# Antibody recognition of an EfeO-type cupredoxin-like protein

An arginine stands among the acidic and hydrophobic side chains on the strands of the target, an EfeO-type cupredoxin-like domain-containing protein from Kribbella. The binder, an antibody Fv, covers these strands and the neighboring loops. All structures and effects described here are predictions from a model, with no experimental test behind them.

Target sequence: MATGVVVVGSTPASAHKAGHVSVKSSLKVRPPLLKRPRVRCHESGAIVVITLRNRSRTALHFEVRLSAGEYQEALPVMLLPRGTDSVEFHGVPDGSYLTEVLNDVGEYVADRRFRVSCNAAPAPADHRRTES

Starting Fv: VH: EVQLQESGPSLVKPSQTLSLTCSVTGDSITRYNWSWIRKFPGNKLEYMGYINPRGDTYYHPSLKSRISITRDTSKNQHYLQLSSVTTEDTATYYCANYGYAYWGEGTLVTVSA VL: DIVLTQSPATLSVTPGDSVSLSCRASQSVKQMLHWYQQKSHESPRLLIKYASILVSGIPSRFSGSGSGTDFTLSINSVETEDFGMYFCQQSLRFPYTFGGGTKLEIK

Predicted complex (target, then binder):
Amino acid sequence: MATGVVVVGSTPASAHKAGHVSVKSSLKVRPPLLKRPRVRCHESGAIVVITLRNRSRTALHFEVRLSAGEYQEALPVMLLPRGTDSVEFHGVPDGSYLTEVLNDVGEYVADRRFRVSCNAAPAPADHRRTES
Amino acid sequence: EVQLQESGPSLVKPSQTLSLTCSVTGDSITRYNWSWIRKFPGNKLEYMGYINPRGDTYYHPSLKSRISITRDTSKNQHYLQLSSVTTEDTATYYCANYGYAYWGEGTLVTVSA
Amino acid sequence: DIVLTQSPATLSVTPGDSVSLSCRASQSVKQMLHWYQQKSHESPRLLIKYASILVSGIPSRFSGSGSGTDFTLSINSVETEDFGMYFCQQSLRFPYTFGGGTKLEIK
Repeated sequence: MATGVVVVGSTPASAHKAGHVSVKSSLKVRPPLLKRPRVRCHESGAIVVITLRNRSRTALHFEVRLSAGEYQEALPVMLLPRGTDSVEFHGVPDGSYLTEVLNDVGEYVADRRFRVSCNAAPAPADHRRTES
Repeated sequence: EVQLQESGPSLVKPSQTLSLTCSVTGDSITRYNWSWIRKFPGNKLEYMGYINPRGDTYYHPSLKSRISITRDTSKNQHYLQLSSVTTEDTATYYCANYGYAYWGEGTLVTVSA
Repeated sequence: DIVLTQSPATLSVTPGDSVSLSCRASQSVKQMLHWYQQKSHESPRLLIKYASILVSGIPSRFSGSGSGTDFTLSINSVETEDFGMYFCQQSLRFPYTFGGGTKLEIK
């Protein structure tokens, strides 16, 4: 099988090219768009829906982490080229959260803060309408 | 290529503060979560804590009173300080990014009178 | 803390044997379970992430399976370069924790 199995970049062993020339920004994939989290309150805890859009022409894997204090949970997600998809976290307690998105080499590519306030005292008169 | 190198003393006396530096080349430290992990004699691994690009830190509860992870983005370095060490802190210390792609070579630190 | 229990502690095998290493979690870690290899005098190397995803550059004789609390790392036809320590690690809940390791050694 004579595929073009020259693994570009895995060994710039040929080195005679300017293989050390890094057009790094043009070689890196675009970070995903992290949309505003959606929160739905349920008796067993909140359901938090985190939506990402892959702006790259390649399928990419991400890790979505959700943290507040000692609570942390994470889910992987694969996005098709230019695709949009979501992950759902169930049983999420009330708190102030950081969503972190890491790519498949662990690069930190997006974050967003949000609140879950499903079991709090009735919300004060507030134009921040909680969710649904 | 991203490369990590730990540096610091190899011998520390009990009750002193262990201070280690992780020097990063090949990419900016602001792009990753940076972890410190140690391996005790007997091959037991402990995840000590990490720092994220926002500067938030997360520490193992058993170390929380003694550990500090910090960074200097202008030097592209992150640091571990562990105060009040005992002989039980003797271990090989690694820096690594959270995503598992990059690990330092590790540095053995012995705590001995 | 989530405790990860690896078994067996030691496996003695001949090159060419196929083996399975077990990691059991004290509570569900979903698929947030990762496998590392550490050879003598080397840093750990990630083999499998999220229970079953083979890391780029790792030989296809390595595979992972499981979810929740029971996980397996399999090596089909062990090669001499595979001897060393194998650790599982969970990243669902902080503090992240490692198993006690399985030593794979030549018989």

Numbering is sequential along each chain. Antibody residues carry VH or VL, and unprefixed residues belong to the target. Initially, VH Tyr98, VL Ser91 and VL Tyr96 meet that arginine, Arg65. Each variant is compared with its parent, the best design up to that point.

## CDR-H1, CDR-H2 and the Glu73 edge

Glutamate in place of VH Tyr32 is expected to reduce affinity. The tyrosine lies against Gly106 and Glu107, whereas glutamate reaches only Glu107, probably trading useful packing for an unwelcome negative charge.

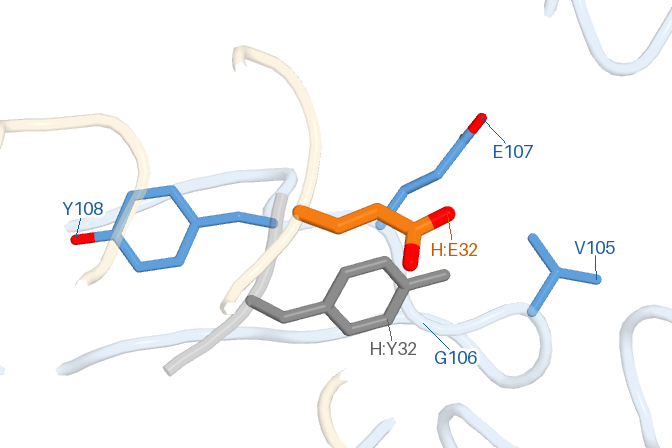
Glutamate (orange) in place of VH Tyr32 (gray), with target residues Val105 to Tyr108 in blue. Each close-up shows one of several predicted models, with close polar atoms joined by dashes; only those that persist from model to model count as bonds in the text.

With arginine in place of VH Tyr32 and tyrosine in place of VH Arg54, predicted binding is greatly reduced. The new arginine hydrogen-bonds to the Val105 backbone, while the new tyrosine exchanges a salt bridge with Asp111 for a hydrogen bond. VH Asn52 also loses its bond to Glu100. These losses may contribute, but the mutations are not separated here.

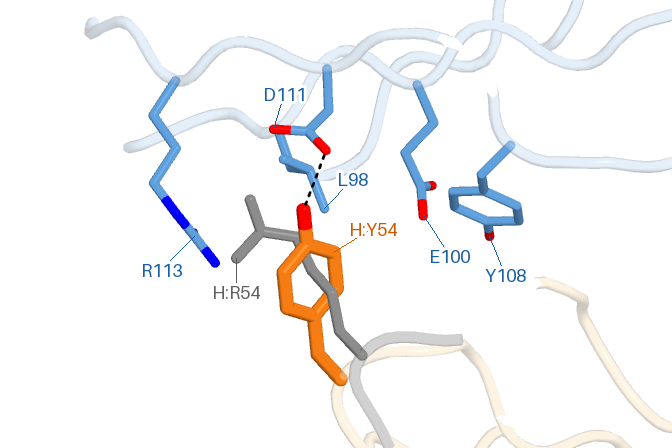
Tyrosine in place of VH Arg54, near Leu98, Asp111 and Arg113.

Serine in place of VH Asn52, together with tyrosine in place of VL Arg93, is computed to be unfavorable. The tyrosine hydrogen-bonds to Glu73, which the arginine only grazes, but serine gives up the bond to Glu100.

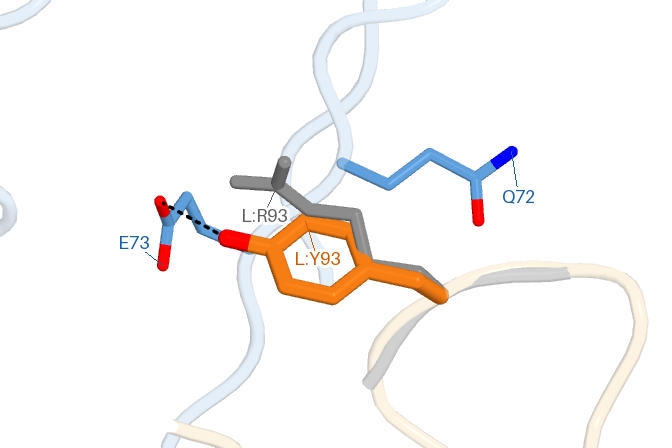
Tyrosine in place of VL Arg93 beside Gln72 and Glu73, with the parent superposed on the new pose.

Serine in place of VH Asn52 alone is predicted to destabilize the complex. The shorter side chain apparently cannot reach Glu100, and in the shifted pose VH Arg54 leaves Leu98. This mutation could therefore account for the preceding result.

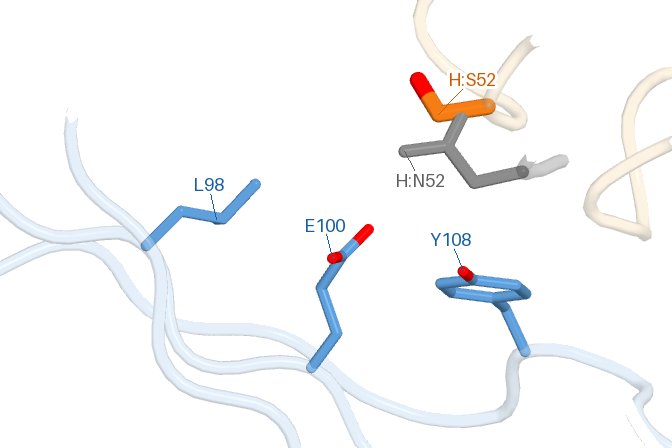
Serine in place of VH Asn52, near Leu98, Glu100 and Tyr108.

Histidines in place of VH Pro53 and VH Tyr58 leave predicted binding essentially unchanged. The first keeps the Tyr108 contact and bonds to Glu100 and Asp111; the second turns a marginal Gln72 contact into a hydrogen bond. Losing the contacts of VH Asn52 with Glu100 and VL Gln31 with Pro76 may offset these gains, and the parent is retained.

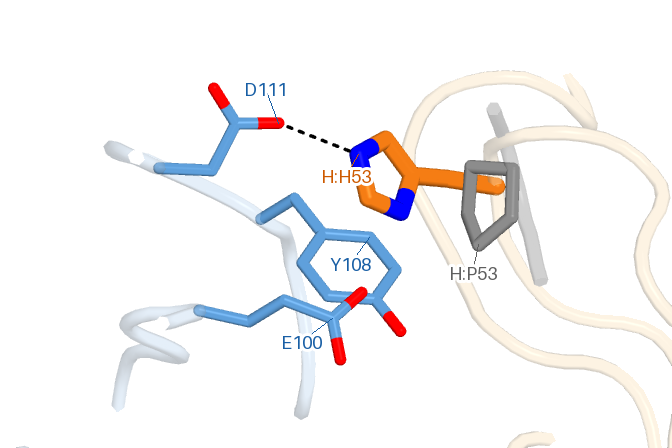
Histidine in place of VH Pro53, with Glu100, Tyr108 and Asp111.

## Around Arg65 and the Val105 loop

Threonine in place of VL Ser91 is expected to enhance affinity and is carried forward. The pose shifts, the backbone hydrogen bond to Arg65 disappears, and threonine only brushes Arg65 and Ala74. The contacts do not explain the gain.

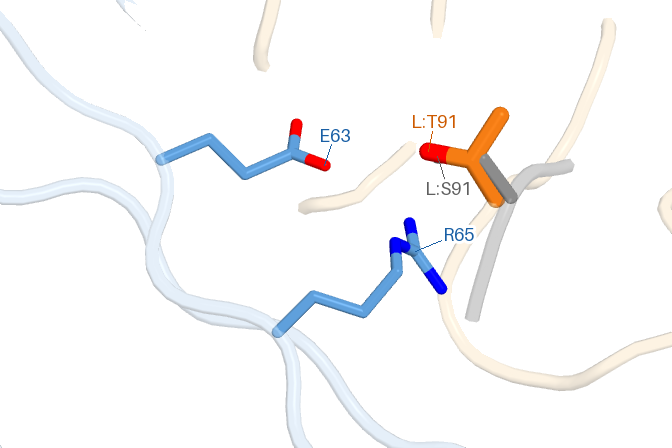
Threonine in place of VL Ser91, near Glu63 and Arg65.

On this parent, arginine in place of VH Tyr32 is computed to be about neutral and is not kept. It preserves the packing on Gly106 and Glu107, adding a Glu107 salt bridge and a bond to the Val105 backbone, but VH Asn97 and VH Ala101 lose hold of Val105. The result casts suspicion on the VH Arg54 mutation in the earlier pair, although the parents differ.

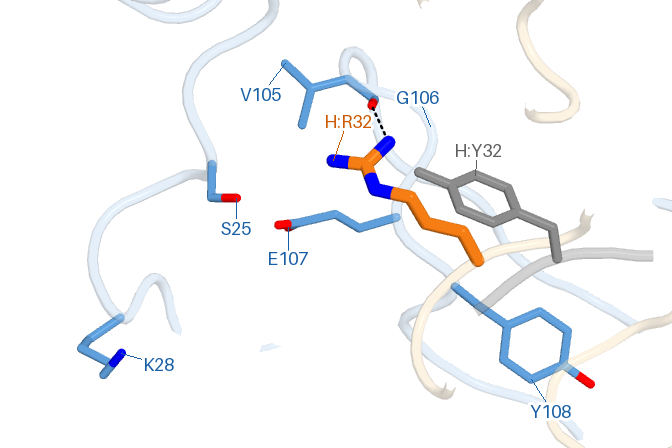
Arginine in place of VH Tyr32, beside Val105, Gly106 and Glu107.

Leucine in place of VH Asn33 with valine in place of VH Pro53 is roughly equivalent by the score, so the parent stands. Leucine rests on Arg65, where asparagine scarcely meets the target, and valine preserves the Tyr108 contact. Possibly balancing this, VH Asn52 loses its Glu100 bond and VH Arg54 its packing on Asp111.

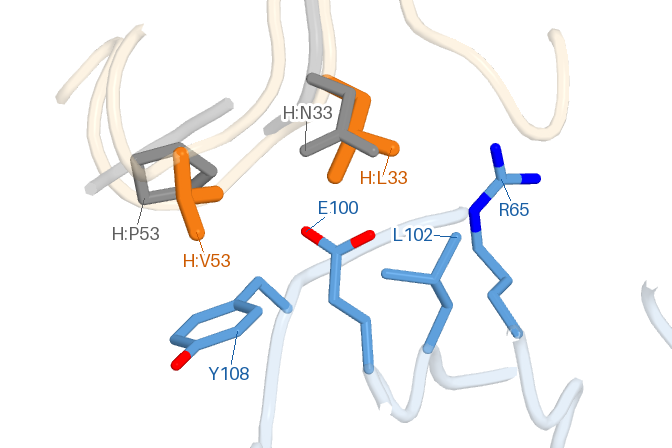
Leucine in place of VH Asn33 and valine in place of VH Pro53, with Arg65, Glu100, Leu102 and Tyr108.

Serines in place of VH Asn52 and VH Gly99 are predicted to destabilize the complex severely. VH Ser99 bonds to the backbone of Val105 and Gly106, a loop that glycine hardly touches, but the Glu100 bond and the salt bridge from VL Lys30 to Glu73 are lost. The penalty exceeds that of VH Ser52 alone on the earlier parent, so glycine's flexibility may matter.

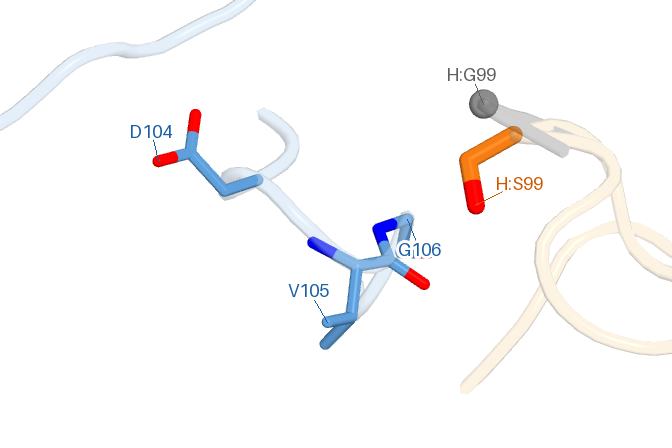
Serine in place of VH Gly99, beside Asp104, Val105 and Gly106.

A variant with glycine in place of VL Lys30 and asparagine in place of VL Thr91 is inferior by the score. Unlike threonine, asparagine bonds to Glu63 and, through its backbone, Arg65, while glycine forfeits the Glu73 salt bridge. Either mutation could be responsible.

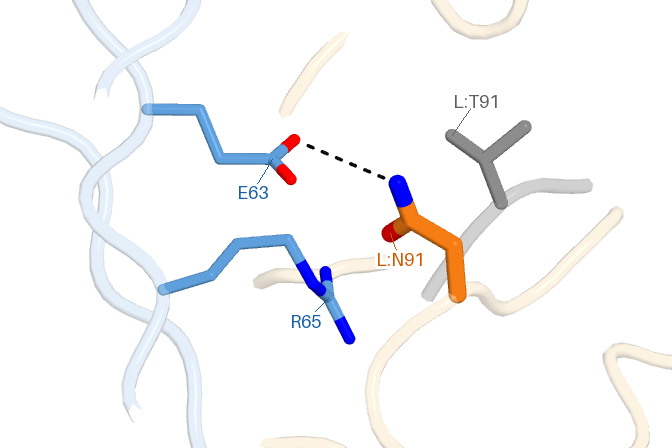
Asparagine in place of VL Thr91, near Glu63 and Arg65.

## The Glu100 and Tyr108 patch

Aspartate in place of VH Pro53 is expected to reduce affinity sharply. It still touches Tyr108 but brings a carboxylate close to Glu100, making repulsion a likely cause. Glu100 now pairs with VH Arg54 and loses its bond to VH Asn52.

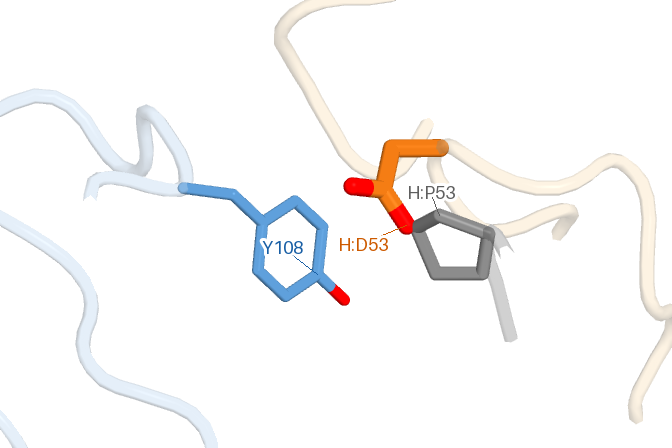
Aspartate in place of VH Pro53, beside Tyr108.

Phenylalanine in place of VH Asn52 is computed to be highly unfavorable. No reliable pose emerges, so its contacts are unknown. The ring cannot reproduce the hydrogen bond to Glu100 and may be too bulky.

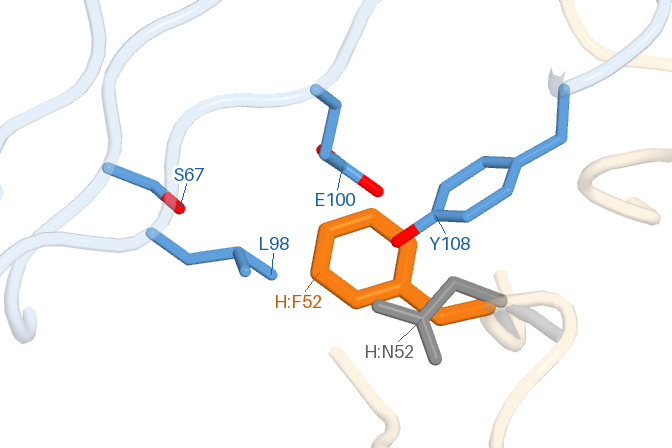
Phenylalanine in place of VH Asn52, superposed on the parent's pose near Leu98, Glu100 and Tyr108.

With isoleucine in place of VH Asn33, predicted binding is improved, and this variant becomes the parent. Glancing contacts give way to packing against Arg65, Leu102 and Tyr108, and VH Tyr50 gains a bond to Arg65, although CDR-H3 loses contacts with Val105. A nonpolar side chain plausibly suits this patch. Shape may count too, since leucine, tested only in a pair, settles on Arg65 alone.

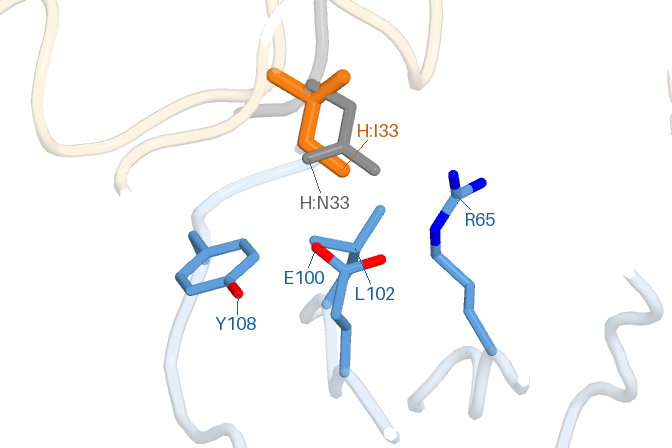
Isoleucine in place of VH Asn33, with Arg65, Leu102 and Tyr108.

## The VL loops and CDR-H3

Asparagine in place of VL Ser56 leaves predicted binding about the same and is not adopted. Serine has no persistent contact in the parent, and asparagine merely skims His20 and Val21.

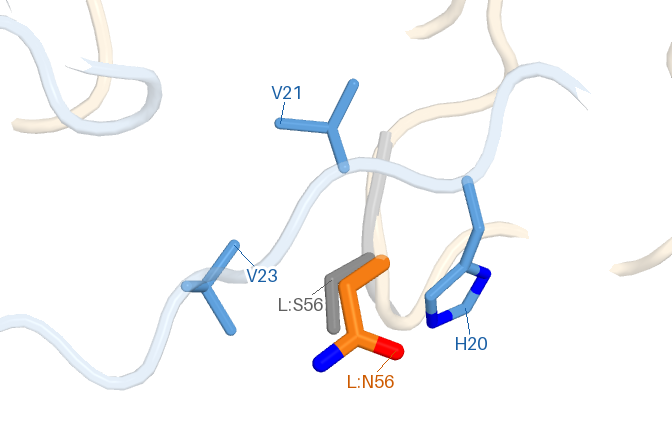
Asparagine in place of VL Ser56 near His20, Val21 and Val23, with the parent superposed on the new pose.

Tryptophan in place of VL Met32 is far inferior by the score. It covers the same residues, Glu63 and Ala74 to Pro76, and adds a bond to the Ala74 backbone. However, VL Gln31 and VL Tyr50 both leave Pro76, suggesting that the rigid indole displaces neighbors that flexible methionine accommodates.

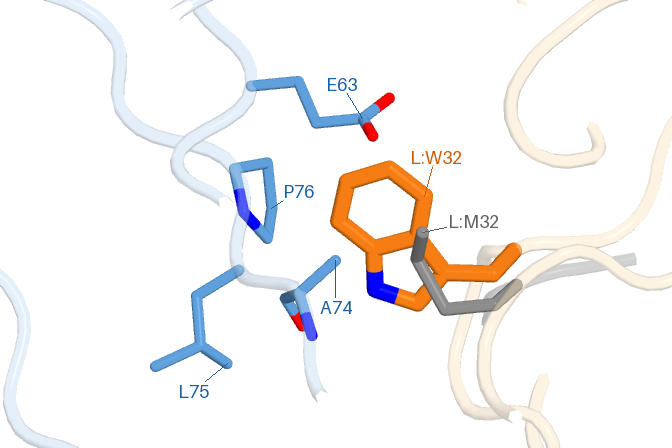
Tryptophan in place of VL Met32, with Glu63, Ala74, Leu75 and Pro76.

Valine in place of VH Ala101, combined with alanine in place of VL Phe94, is predicted to stabilize the complex, and both are kept. Both old side chains make only faint contact. Valine now lies against Val105, while alanine meets Gln72 and forms a backbone-to-backbone hydrogen bond with it. VH Tyr50 and VH Tyr58 also close on Gln72 as VL Tyr96 releases it, perhaps using room freed by the ring. Neither mutation can be credited alone.

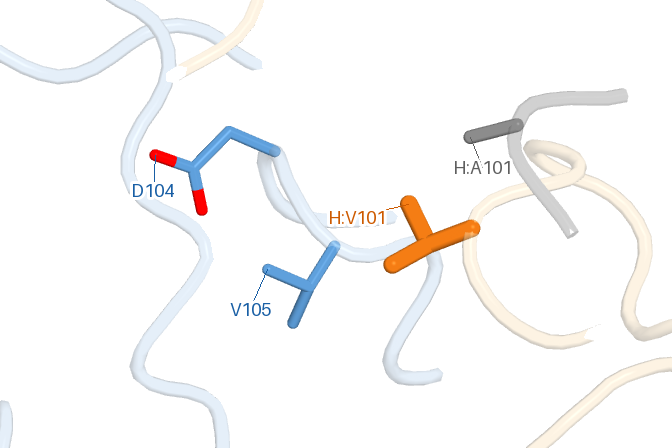
Valine in place of VH Ala101, beside Asp104 and Val105.

## The whole interface

This last variant is the best overall, far superior to the start by the score and with a confidently modelled interface. It carries VH Ile33, VH Val101, VL Thr91 and VL Ala94.

Final Fv: VH: EVQLQESGPSLVKPSQTLSLTCSVTGDSITRYIWSWIRKFPGNKLEYMGYINPRGDTYYHPSLKSRISITRDTSKNQHYLQLSSVTTEDTATYYCANYGYVYWGEGTLVTVSA VL: DIVLTQSPATLSVTPGDSVSLSCRASQSVKQMLHWYQQKSHESPRLLIKYASILVSGIPSRFSGSGSGTDFTLSINSVETEDFGMYFCQQTLRAPYTFGGGTKLEIK

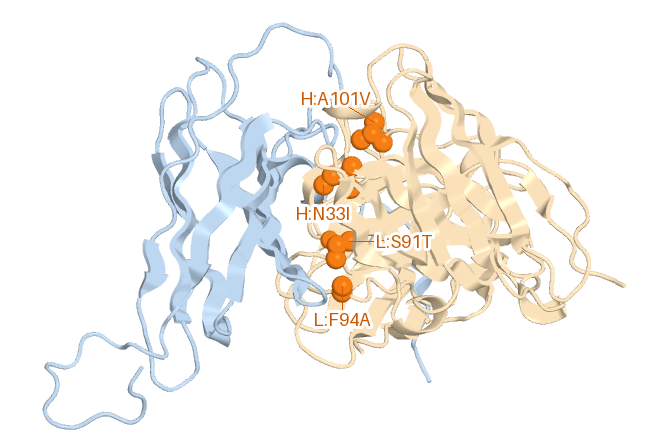
The final complex, with the target pale blue, the Fv pale orange and side chains that differ from the start as orange spheres.

The predictions favor a binder that surrounds Arg65 with tyrosines (VH Tyr50, VH Tyr98 and VL Tyr96) and covers Leu102 and Tyr108 with a branched nonpolar residue, VH Ile33. Toward the acidic residues, they favor a compact hydrogen-bond donor, VH Asn52, at Glu100, with VH Arg31 and VH Arg54 supplying positive charge at Glu107 and Asp111. Tyrosine or arginine serves at VH position 32. Flexible VL Met32 suits the strand from Ala74 to Pro76, VH Val101 and small VL Ala94 are favored as a pair, and VL Thr91 is preferred for reasons that remain unclear.

They argue against acidic side chains at VH positions 32 and 53, serine or phenylalanine at VH position 52, and tryptophan at VL position 32. A new hydrogen bond is by itself a poor guide to predicted affinity here, because it often comes with lost contacts elsewhere.